The target is a YcfA-like protein from the Bacteroidota/Chlorobiota group.

Target sequence: MGKFEKLQLKLLSGNADNNFSFDDLRNILYHFDFIERTTGGSHRIFYKDGIEEIINIQPIGGKAKPYQVKQVRQIILKYKMITDGK

Starting antibody Fv, numbered sequentially along each chain: VH: QVQLVQSGAEVKKPGASVKVSCKASGYTFTDYLMNWVRQATGQGLEWMGWILPDLDLTGYAQKFQGRVTMTRNTSISTAYMELSSLRSEDTAVYYCARGVLSGGNLYFVYWGQGTTVTVSS VL: QSVLTQPPSVSAAPGQKVTISCSGSSSIFGLGSISWYQQLPGTAPKLLIYDDNKRPSGIPDRFSGSKSGTSATLGITGLQTGDEADYYCGTLNLISPLTHVFGGGTKLTVL

Computed backbone of the complex, before any changes:
Amino acid sequence: MGKFEKLQLKLLSGNADNNFSFDDLRNILYHFDFIERTTGGSHRIFYKDGIEEIINIQPIGGKAKPYQVKQVRQIILKYKMITDGK
Amino acid sequence: QVQLVQSGAEVKKPGASVKVSCKASGYTFTDYLMNWVRQATGQGLEWMGWILPDLDLTGYAQKFQGRVTMTRNTSISTAYMELSSLRSEDTAVYYCARGVLSGGNLYFVYWGQGTTVTVSS
Amino acid sequence: QSVLTQPPSVSAAPGQKVTISCSGSSSIFGLGSISWYQQLPGTAPKLLIYDDNKRPSGIPDRFSGSKSGTSATLGITGLQTGDEADYYCGTLNLISPLTHVFGGGTKLTVL
Repeated sequence: MGKFEKLQLKLLSGNADNNFSFDDLRNILYHFDFIERTTGGSHRIFYKDGIEEIINIQPIGGKAKPYQVKQVRQIILKYKMITDGK
Repeated sequence: QVQLVQSGAEVKKPGASVKVSCKASGYTFTDYLMNWVRQATGQGLEWMGWILPDLDLTGYAQKFQGRVTMTRNTSISTAYMELSSLRSEDTAVYYCARGVLSGGNLYFVYWGQGTTVTVSS
Repeated sequence: QSVLTQPPSVSAAPGQKVTISCSGSSSIFGLGSISWYQQLPGTAPKLLIYDDNKRPSGIPDRFSGSKSGTSATLGITGLQTGDEADYYCGTLNLISPLTHVFGGGTKLTVL
């Protein structure tokens, strides 16, 4: 299992939401080809063709907010975005 | 050669705990999920949970949540499964299995030999 | 009751063909690929089929797998007395968190 697959499993486990790196969460979204936009503040907005939801995340001390981590996980599962582990 | 060697049989009383070990060799222990599966006599396979040793991350079947704890010691490539508040229904053979997460599936190529746990008064 | 349904038993004579079914809801089968395991008496399970229809090295081609919709099938041709065993399907459970599920198992008797 490579570095990204371990990161994805960390997201999918649900056991790391309270201490999830903001950059790691962004990297997951980049891996699945989400397009990032900023609104001029600390919020980062992600969208992708074929995905109904628009993902809005923001850092607190370099970490993602737990409920935003959970929202990203739910979207990954809903659209079956699972990368091969090995 | 990938090998998974489990600890020996256990006899426990109801209300006790049991801790089964699984020593791995022949692969990079921290790069694969270790899974635990049990089988009561004459019954089917029952998946209990996984651990990713590198990050000490776990996922448990809801039936065992609150009673099962999966741990590891990466320096000796050993995974552990502890089941607490034992009941007679926990009498089973307990297997460790190395998991492959691929193609939207988690499947198990390598299995330990099994550890019999008997829970009786 | 397992969320993956298998017939509890099947039987056939040596040399014949048998199929074993595994069915589940779309929430189980959605993204997930199916694996199949053989368990000979007194032994740990052995992987027969992964990714719906692929055989690991060492598994003869008389074992085959297929999947359509929410149903999967293990086929065994040229039955031998040594094929008498329990057979299980398995897949990811797509309900969060990430978990796994086995079917209830099918006992194959070779008569």

All complexes here are computed models, so the binding outcomes drawn from them are predictions rather than measurements.

## Variant 1

Q: What does heavy-chain Leu57Ile do in CDR-H2?

A: Predicted affinity is about the same, so the starting sequence remains the working design. Both side chains rest against target Lys10, and their matching size and hydrophobicity probably let one stand in for the other.

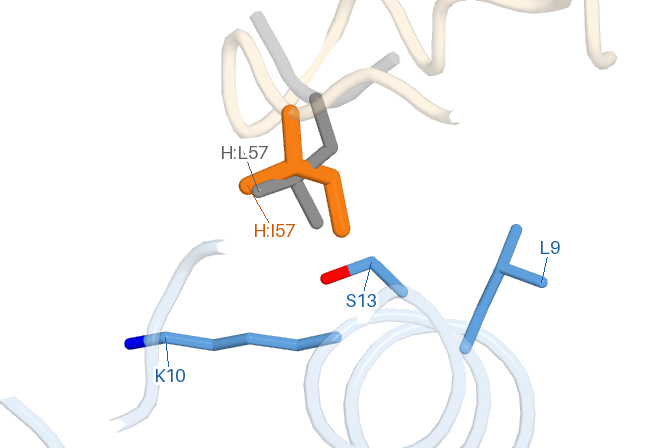
Heavy-chain Leu57Ile, with the old side chain gray, the new one orange, and target Leu9, Lys10 and Ser13 blue. Throughout, dashed lines are the polar contacts of just the one model drawn; the text follows the consensus of the predictions, so the two can differ.

## Variant 2

Q: How does heavy-chain Leu33Trp fare in CDR-H1?

A: It is expected to reduce affinity and is dropped. Leucine makes hydrophobic contact with target Met1 and Leu9. Tryptophan may be too bulky there, but it cannot be placed reliably in the model.

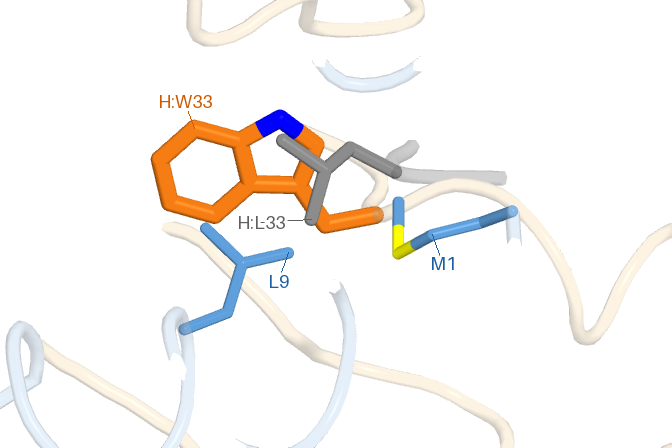
Heavy-chain Leu33Trp beside target Met1 and Leu9.

## Variant 3

Q: What follows from heavy-chain Asp54Phe in CDR-H2?

A: A large loss of affinity is expected, so aspartate stays. It lies against target Lys6 and forms a salt bridge with it. The variant's pose is uncertain, but phenylalanine has no charge to pair with lysine, a likely reason for the loss.

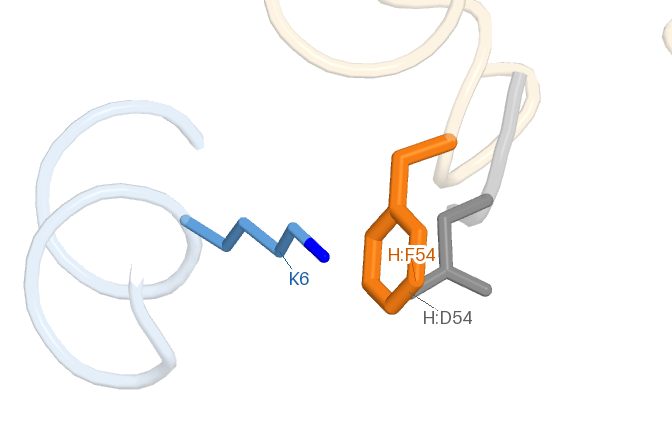
Heavy-chain Asp54Phe beside target Lys6.

## Variant 4

Q: What is the effect of light-chain Leu31Tyr in CDR-L1?

A: The swap is expected to enhance affinity and enters the working design. Like leucine, tyrosine contacts target Lys80 and Ile82, but its broad ring may cover their hydrocarbon portions better.

Elsewhere, light-chain Ser96 gains a hydrogen bond to the target Leu12 backbone, light-chain Leu94 reaches target Lys80, and heavy-chain Leu101 meets target Leu9. These may also contribute, although heavy-chain Trp50 and Leu52 lose contact with target Ser13 and Leu9, respectively.

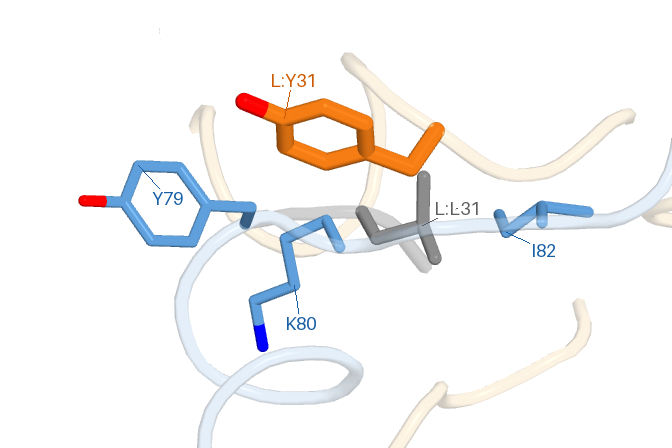
Light-chain Leu31Tyr with target Tyr79, Lys80 and Ile82.

## Variant 5

Q: What happens when heavy-chain Thr30Lys in CDR-H1 accompanies light-chain Leu94Ile in CDR-L3?

A: Together they are expected to reduce affinity, and neither is kept. Threonine only grazes target Lys6, while the new lysine brings a like charge close to it. The light-chain swap trades contacts with target Lys80, Met81 and Ile82 for contact with Leu77. Repulsion, poorer packing or both could be responsible.

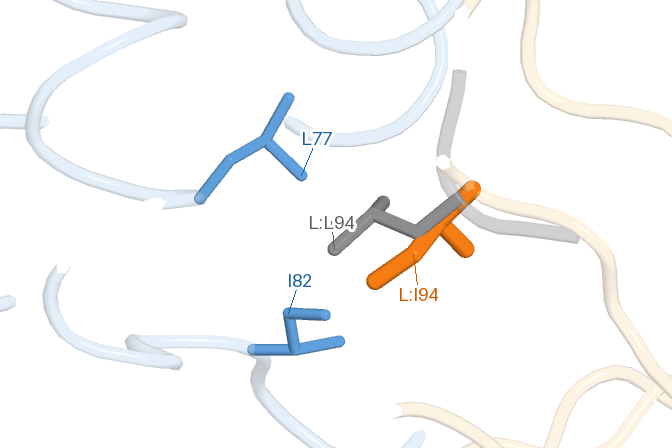
Light-chain Leu94Ile near target Leu77 and Ile82, with the old binder overlaid on the new pose.

## Variant 6

Q: What comes of heavy-chain Leu55Tyr in CDR-H2 with light-chain Ile95Gly in CDR-L3?

A: The pair is expected to enhance affinity, and both swaps join the working design. Tyrosine settles against target Lys6, which leucine hardly reaches. Glycine, like the isoleucine it replaces, only skims target Leu12 and Leu77. An aromatic ring along the lysine side chain is a plausible benefit, but neither swap is tested alone.

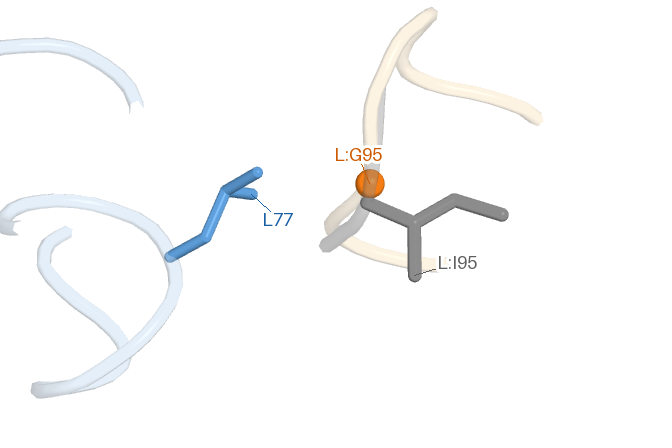
Light-chain Ile95Gly near target Leu77.

## Variant 7

Q: How do heavy-chain Leu57Val in CDR-H2 and Gly103Ala in CDR-H3 fare together?

A: They are expected to reduce affinity sharply and are discarded. In the working design, heavy-chain Leu57 touches target Leu9 and Lys10, whereas the shorter valine keeps only Lys10. Alanine presses against target Asp84, where glycine lightly brushes Glu5 and the Ile82 to Gly85 loop. Lost reach or added crowding could explain the result.

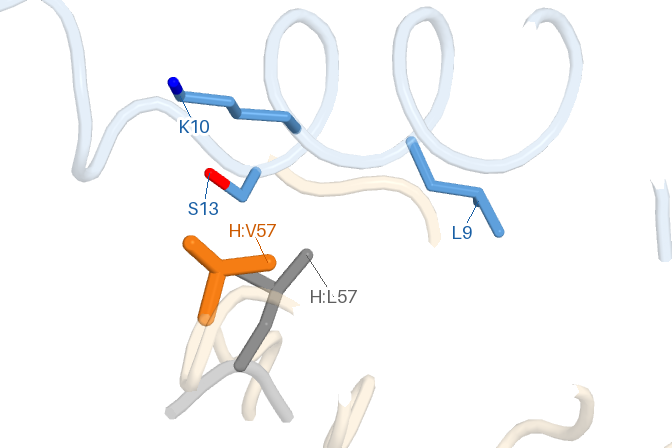
Heavy-chain Leu57Val with target Leu9, Lys10 and Ser13.

## Variant 8

Q: What about heavy-chain Leu101Phe in CDR-H3 with light-chain Ser96Asn in CDR-L3?

A: Predicted affinity falls steeply, and the working design stands. Phenylalanine retains leucine's contacts with target Met1, Glu5 and Leu9 and adds Gln8. Asparagine meets target Arg73 but lacks serine's hydrogen bond to the Leu12 backbone. Light-chain Leu98 also leaves target Leu9 and Leu12. These losses may outweigh the new contacts, though the pair cannot show which swap is responsible.

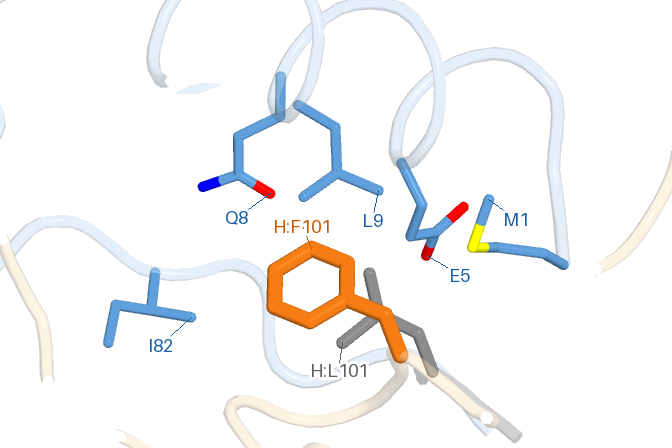
Heavy-chain Leu101Phe among target Met1, Glu5, Gln8, Leu9 and Ile82.

## Variant 9

Q: What does light-chain Pro97Ile do in CDR-L3?

A: It is expected to reduce affinity greatly, so proline stays. Proline sits at the fringe of target Leu12 and Ser13. Isoleucine makes fuller contact with Ser13, but the antibody shifts: heavy-chain Leu33 and Leu101 leave target Met1, and heavy-chain Leu57 leaves target Leu9. Proline's rigid ring may hold the loop in a shape that supports the wider interface.

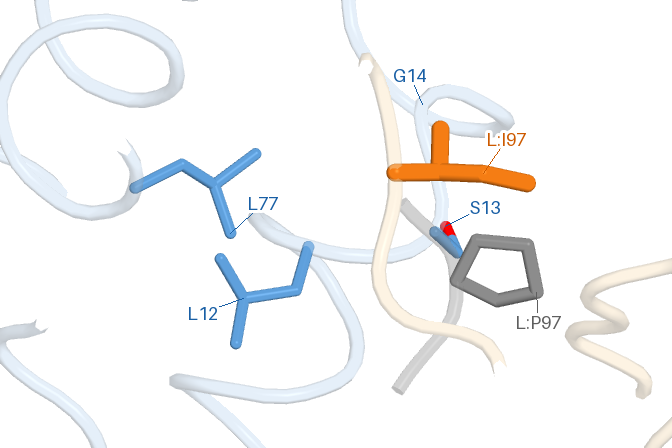
Light-chain Pro97Ile with target Leu12, Ser13, Gly14 and Leu77.

## Variant 10

Q: How does the design respond to heavy-chain Thr30Asp in CDR-H1?

A: Affinity is expected to hold roughly steady, and threonine is retained. Both residues make only glancing contact with target Lys6. Aspartate offers an opposite charge but forms no salt bridge, which may be why it adds nothing.

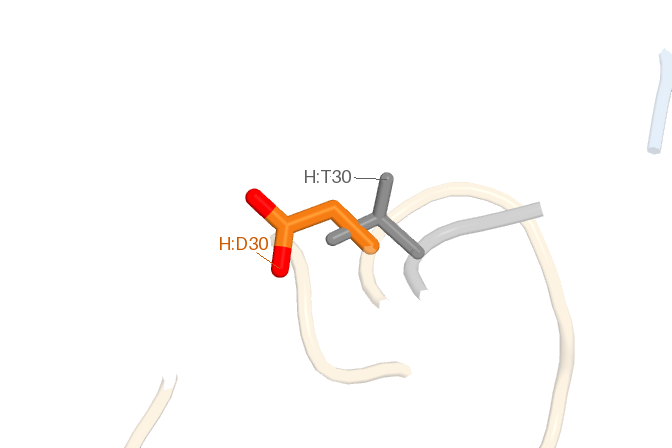
Heavy-chain Thr30Asp, with no target residue near enough to draw.

## Variant 11

Q: What does heavy-chain Leu57Val do alone?

A: It is expected to reduce affinity markedly and is not adopted. Valine again keeps target Lys10 and loses Leu9. The pose also changes, separating heavy-chain Leu33, Leu52 and Leu101 from target Met1. Since the similarly branched isoleucine is tolerated in the starting design, valine's shorter reach is the likelier problem. This swap could suffice to explain variant 7.

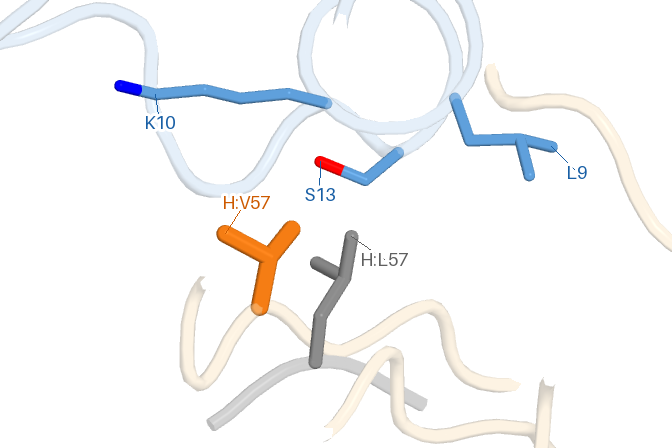
Heavy-chain Leu57Val beside target Leu9, Lys10 and Ser13.

## Variant 12

Q: What results from light-chain Tyr31Phe in CDR-L1 plus light-chain Leu94Asp in CDR-L3?

A: Much weaker binding is predicted, so both are set aside. The first swap removes the hydroxyl from the ring contacting target Lys80 and Ile82. The second puts a charge where leucine lies against target Leu77 and Lys80. Burying that charge could be costly, but no dependable pose emerges and the two effects cannot be separated.

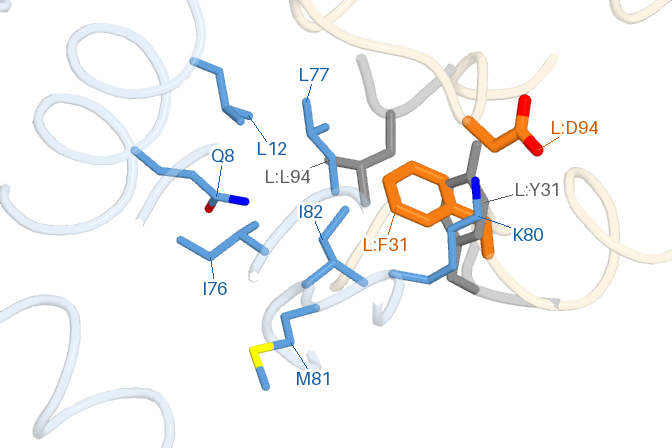
Light-chain Tyr31Phe and Leu94Asp overlaid on the earlier pose, near target residues including Leu77, Lys80 and Ile82.

## Variant 13

Q: What is the effect of heavy-chain Asp31Gly in CDR-H1?

A: The swap is expected to reduce affinity substantially, and aspartate remains. Either residue hydrogen-bonds through its backbone to the backbone of target Met1, so the contacts do not explain the result. Glycine may make the loop too flexible.

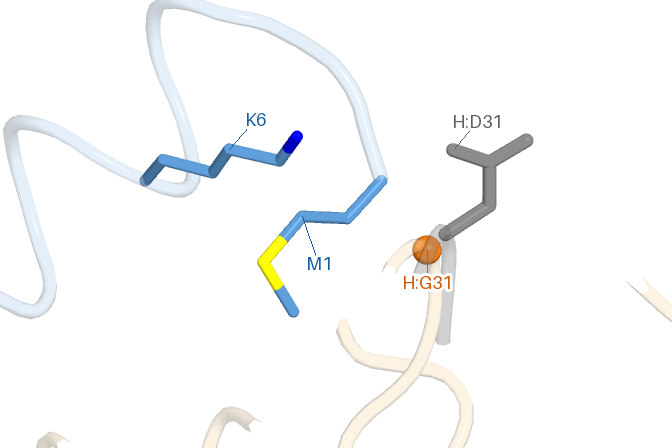
Heavy-chain Asp31Gly with target Met1 and Lys6.

## Variant 14

Q: How does light-chain Ser96Asn fare by itself?

A: A steep drop in affinity is expected, so serine is kept. Its hydrogen bond to the target Leu12 backbone gives way to one with Arg73 and a contact with Lys70. The antibody moves, and heavy-chain Leu101 loses target Met1 and Leu9. Serine's small hydroxyl side chain seems to help anchor the pose, and variant 8 needs no penalty from phenylalanine to explain it.

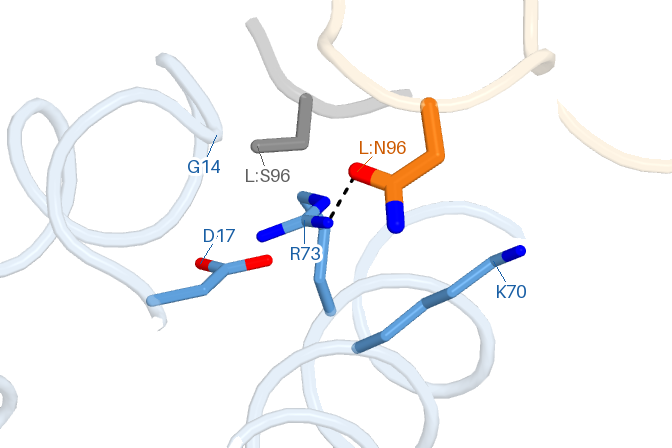
Light-chain Ser96Asn near target Gly14, Asp17, Lys70 and Arg73, with the old binder overlaid on the new pose.

## Variant 15

Q: What happens when heavy-chain Gly103Ala is paired with light-chain Pro97Ile?

A: The combination is expected to reduce affinity greatly and is not carried forward. Alanine replaces glycine's faint contacts with a backbone hydrogen bond to target Asp84, and isoleucine again leans on target Ser13. In the altered pose, heavy-chain Leu33 and Leu52 lose target Met1, and heavy-chain Leu57 loses target Leu9. This resembles variant 9, so alanine offers no evident rescue, though its own effect remains unknown.

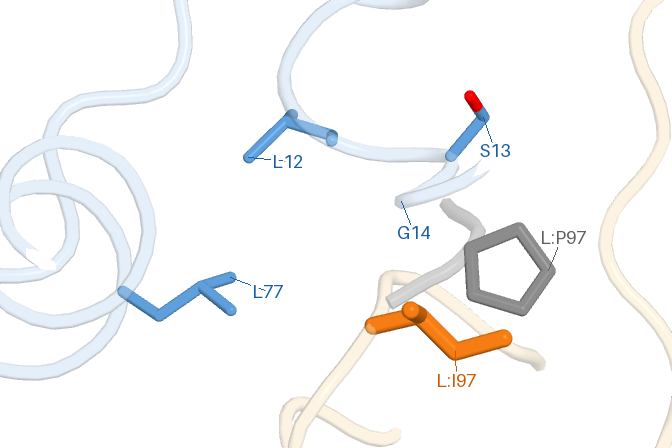
Light-chain Pro97Ile beside target Leu12, Ser13, Gly14 and Leu77.

## What this target wants

Variant 6 is the best design overall, carrying heavy-chain Leu55Tyr and light-chain Leu31Tyr and Ile95Gly. Its predicted affinity is far above that of the start, and its interface is modelled with moderate confidence.

Final sequence: VH: QVQLVQSGAEVKKPGASVKVSCKASGYTFTDYLMNWVRQATGQGLEWMGWILPDYDLTGYAQKFQGRVTMTRNTSISTAYMELSSLRSEDTAVYYCARGVLSGGNLYFVYWGQGTTVTVSS VL: QSVLTQPPSVSAAPGQKVTISCSGSSSIFGYGSISWYQQLPGTAPKLLIYDDNKRPSGIPDRFSGSKSGTSATLGITGLQTGDEADYYCGTLNLGSPLTHVFGGGTKLTVL

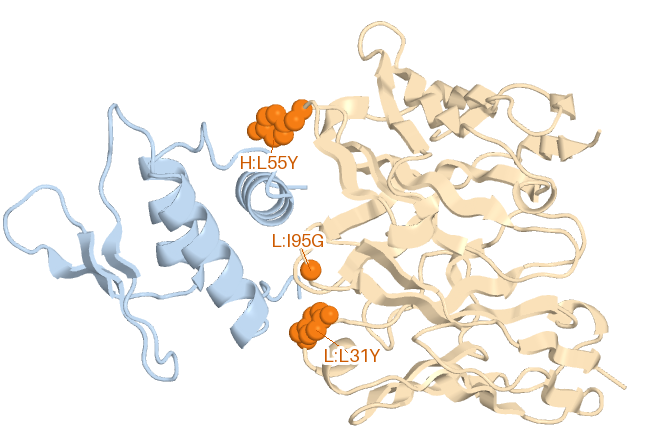
The final complex, with the target pale blue, the binder pale orange and side chains that differ from the start as orange spheres.

The predictions favor medium-sized hydrophobic side chains over target Met1, Leu9 and Leu12, supplied by heavy-chain Leu33, Leu52, Leu57 and Leu101 and light-chain Leu98. At target Lys6, they favor the negative charge of heavy-chain Asp54, with heavy-chain Tyr55 alongside. The target's Leu77, Lys80 and Ile82 patch suits aromatic light-chain Tyr31 and nonpolar Leu94.

They also favor keeping light-chain Ser96 for its hydrogen bond, and light-chain Pro97 and heavy-chain Asp31, possibly for loop shape. They argue against tryptophan at heavy-chain position 33, losing the charge at 54 or shortening 57, and against larger replacements at light-chain positions 96 and 97 that gain a local contact while displacing the rest of the interface.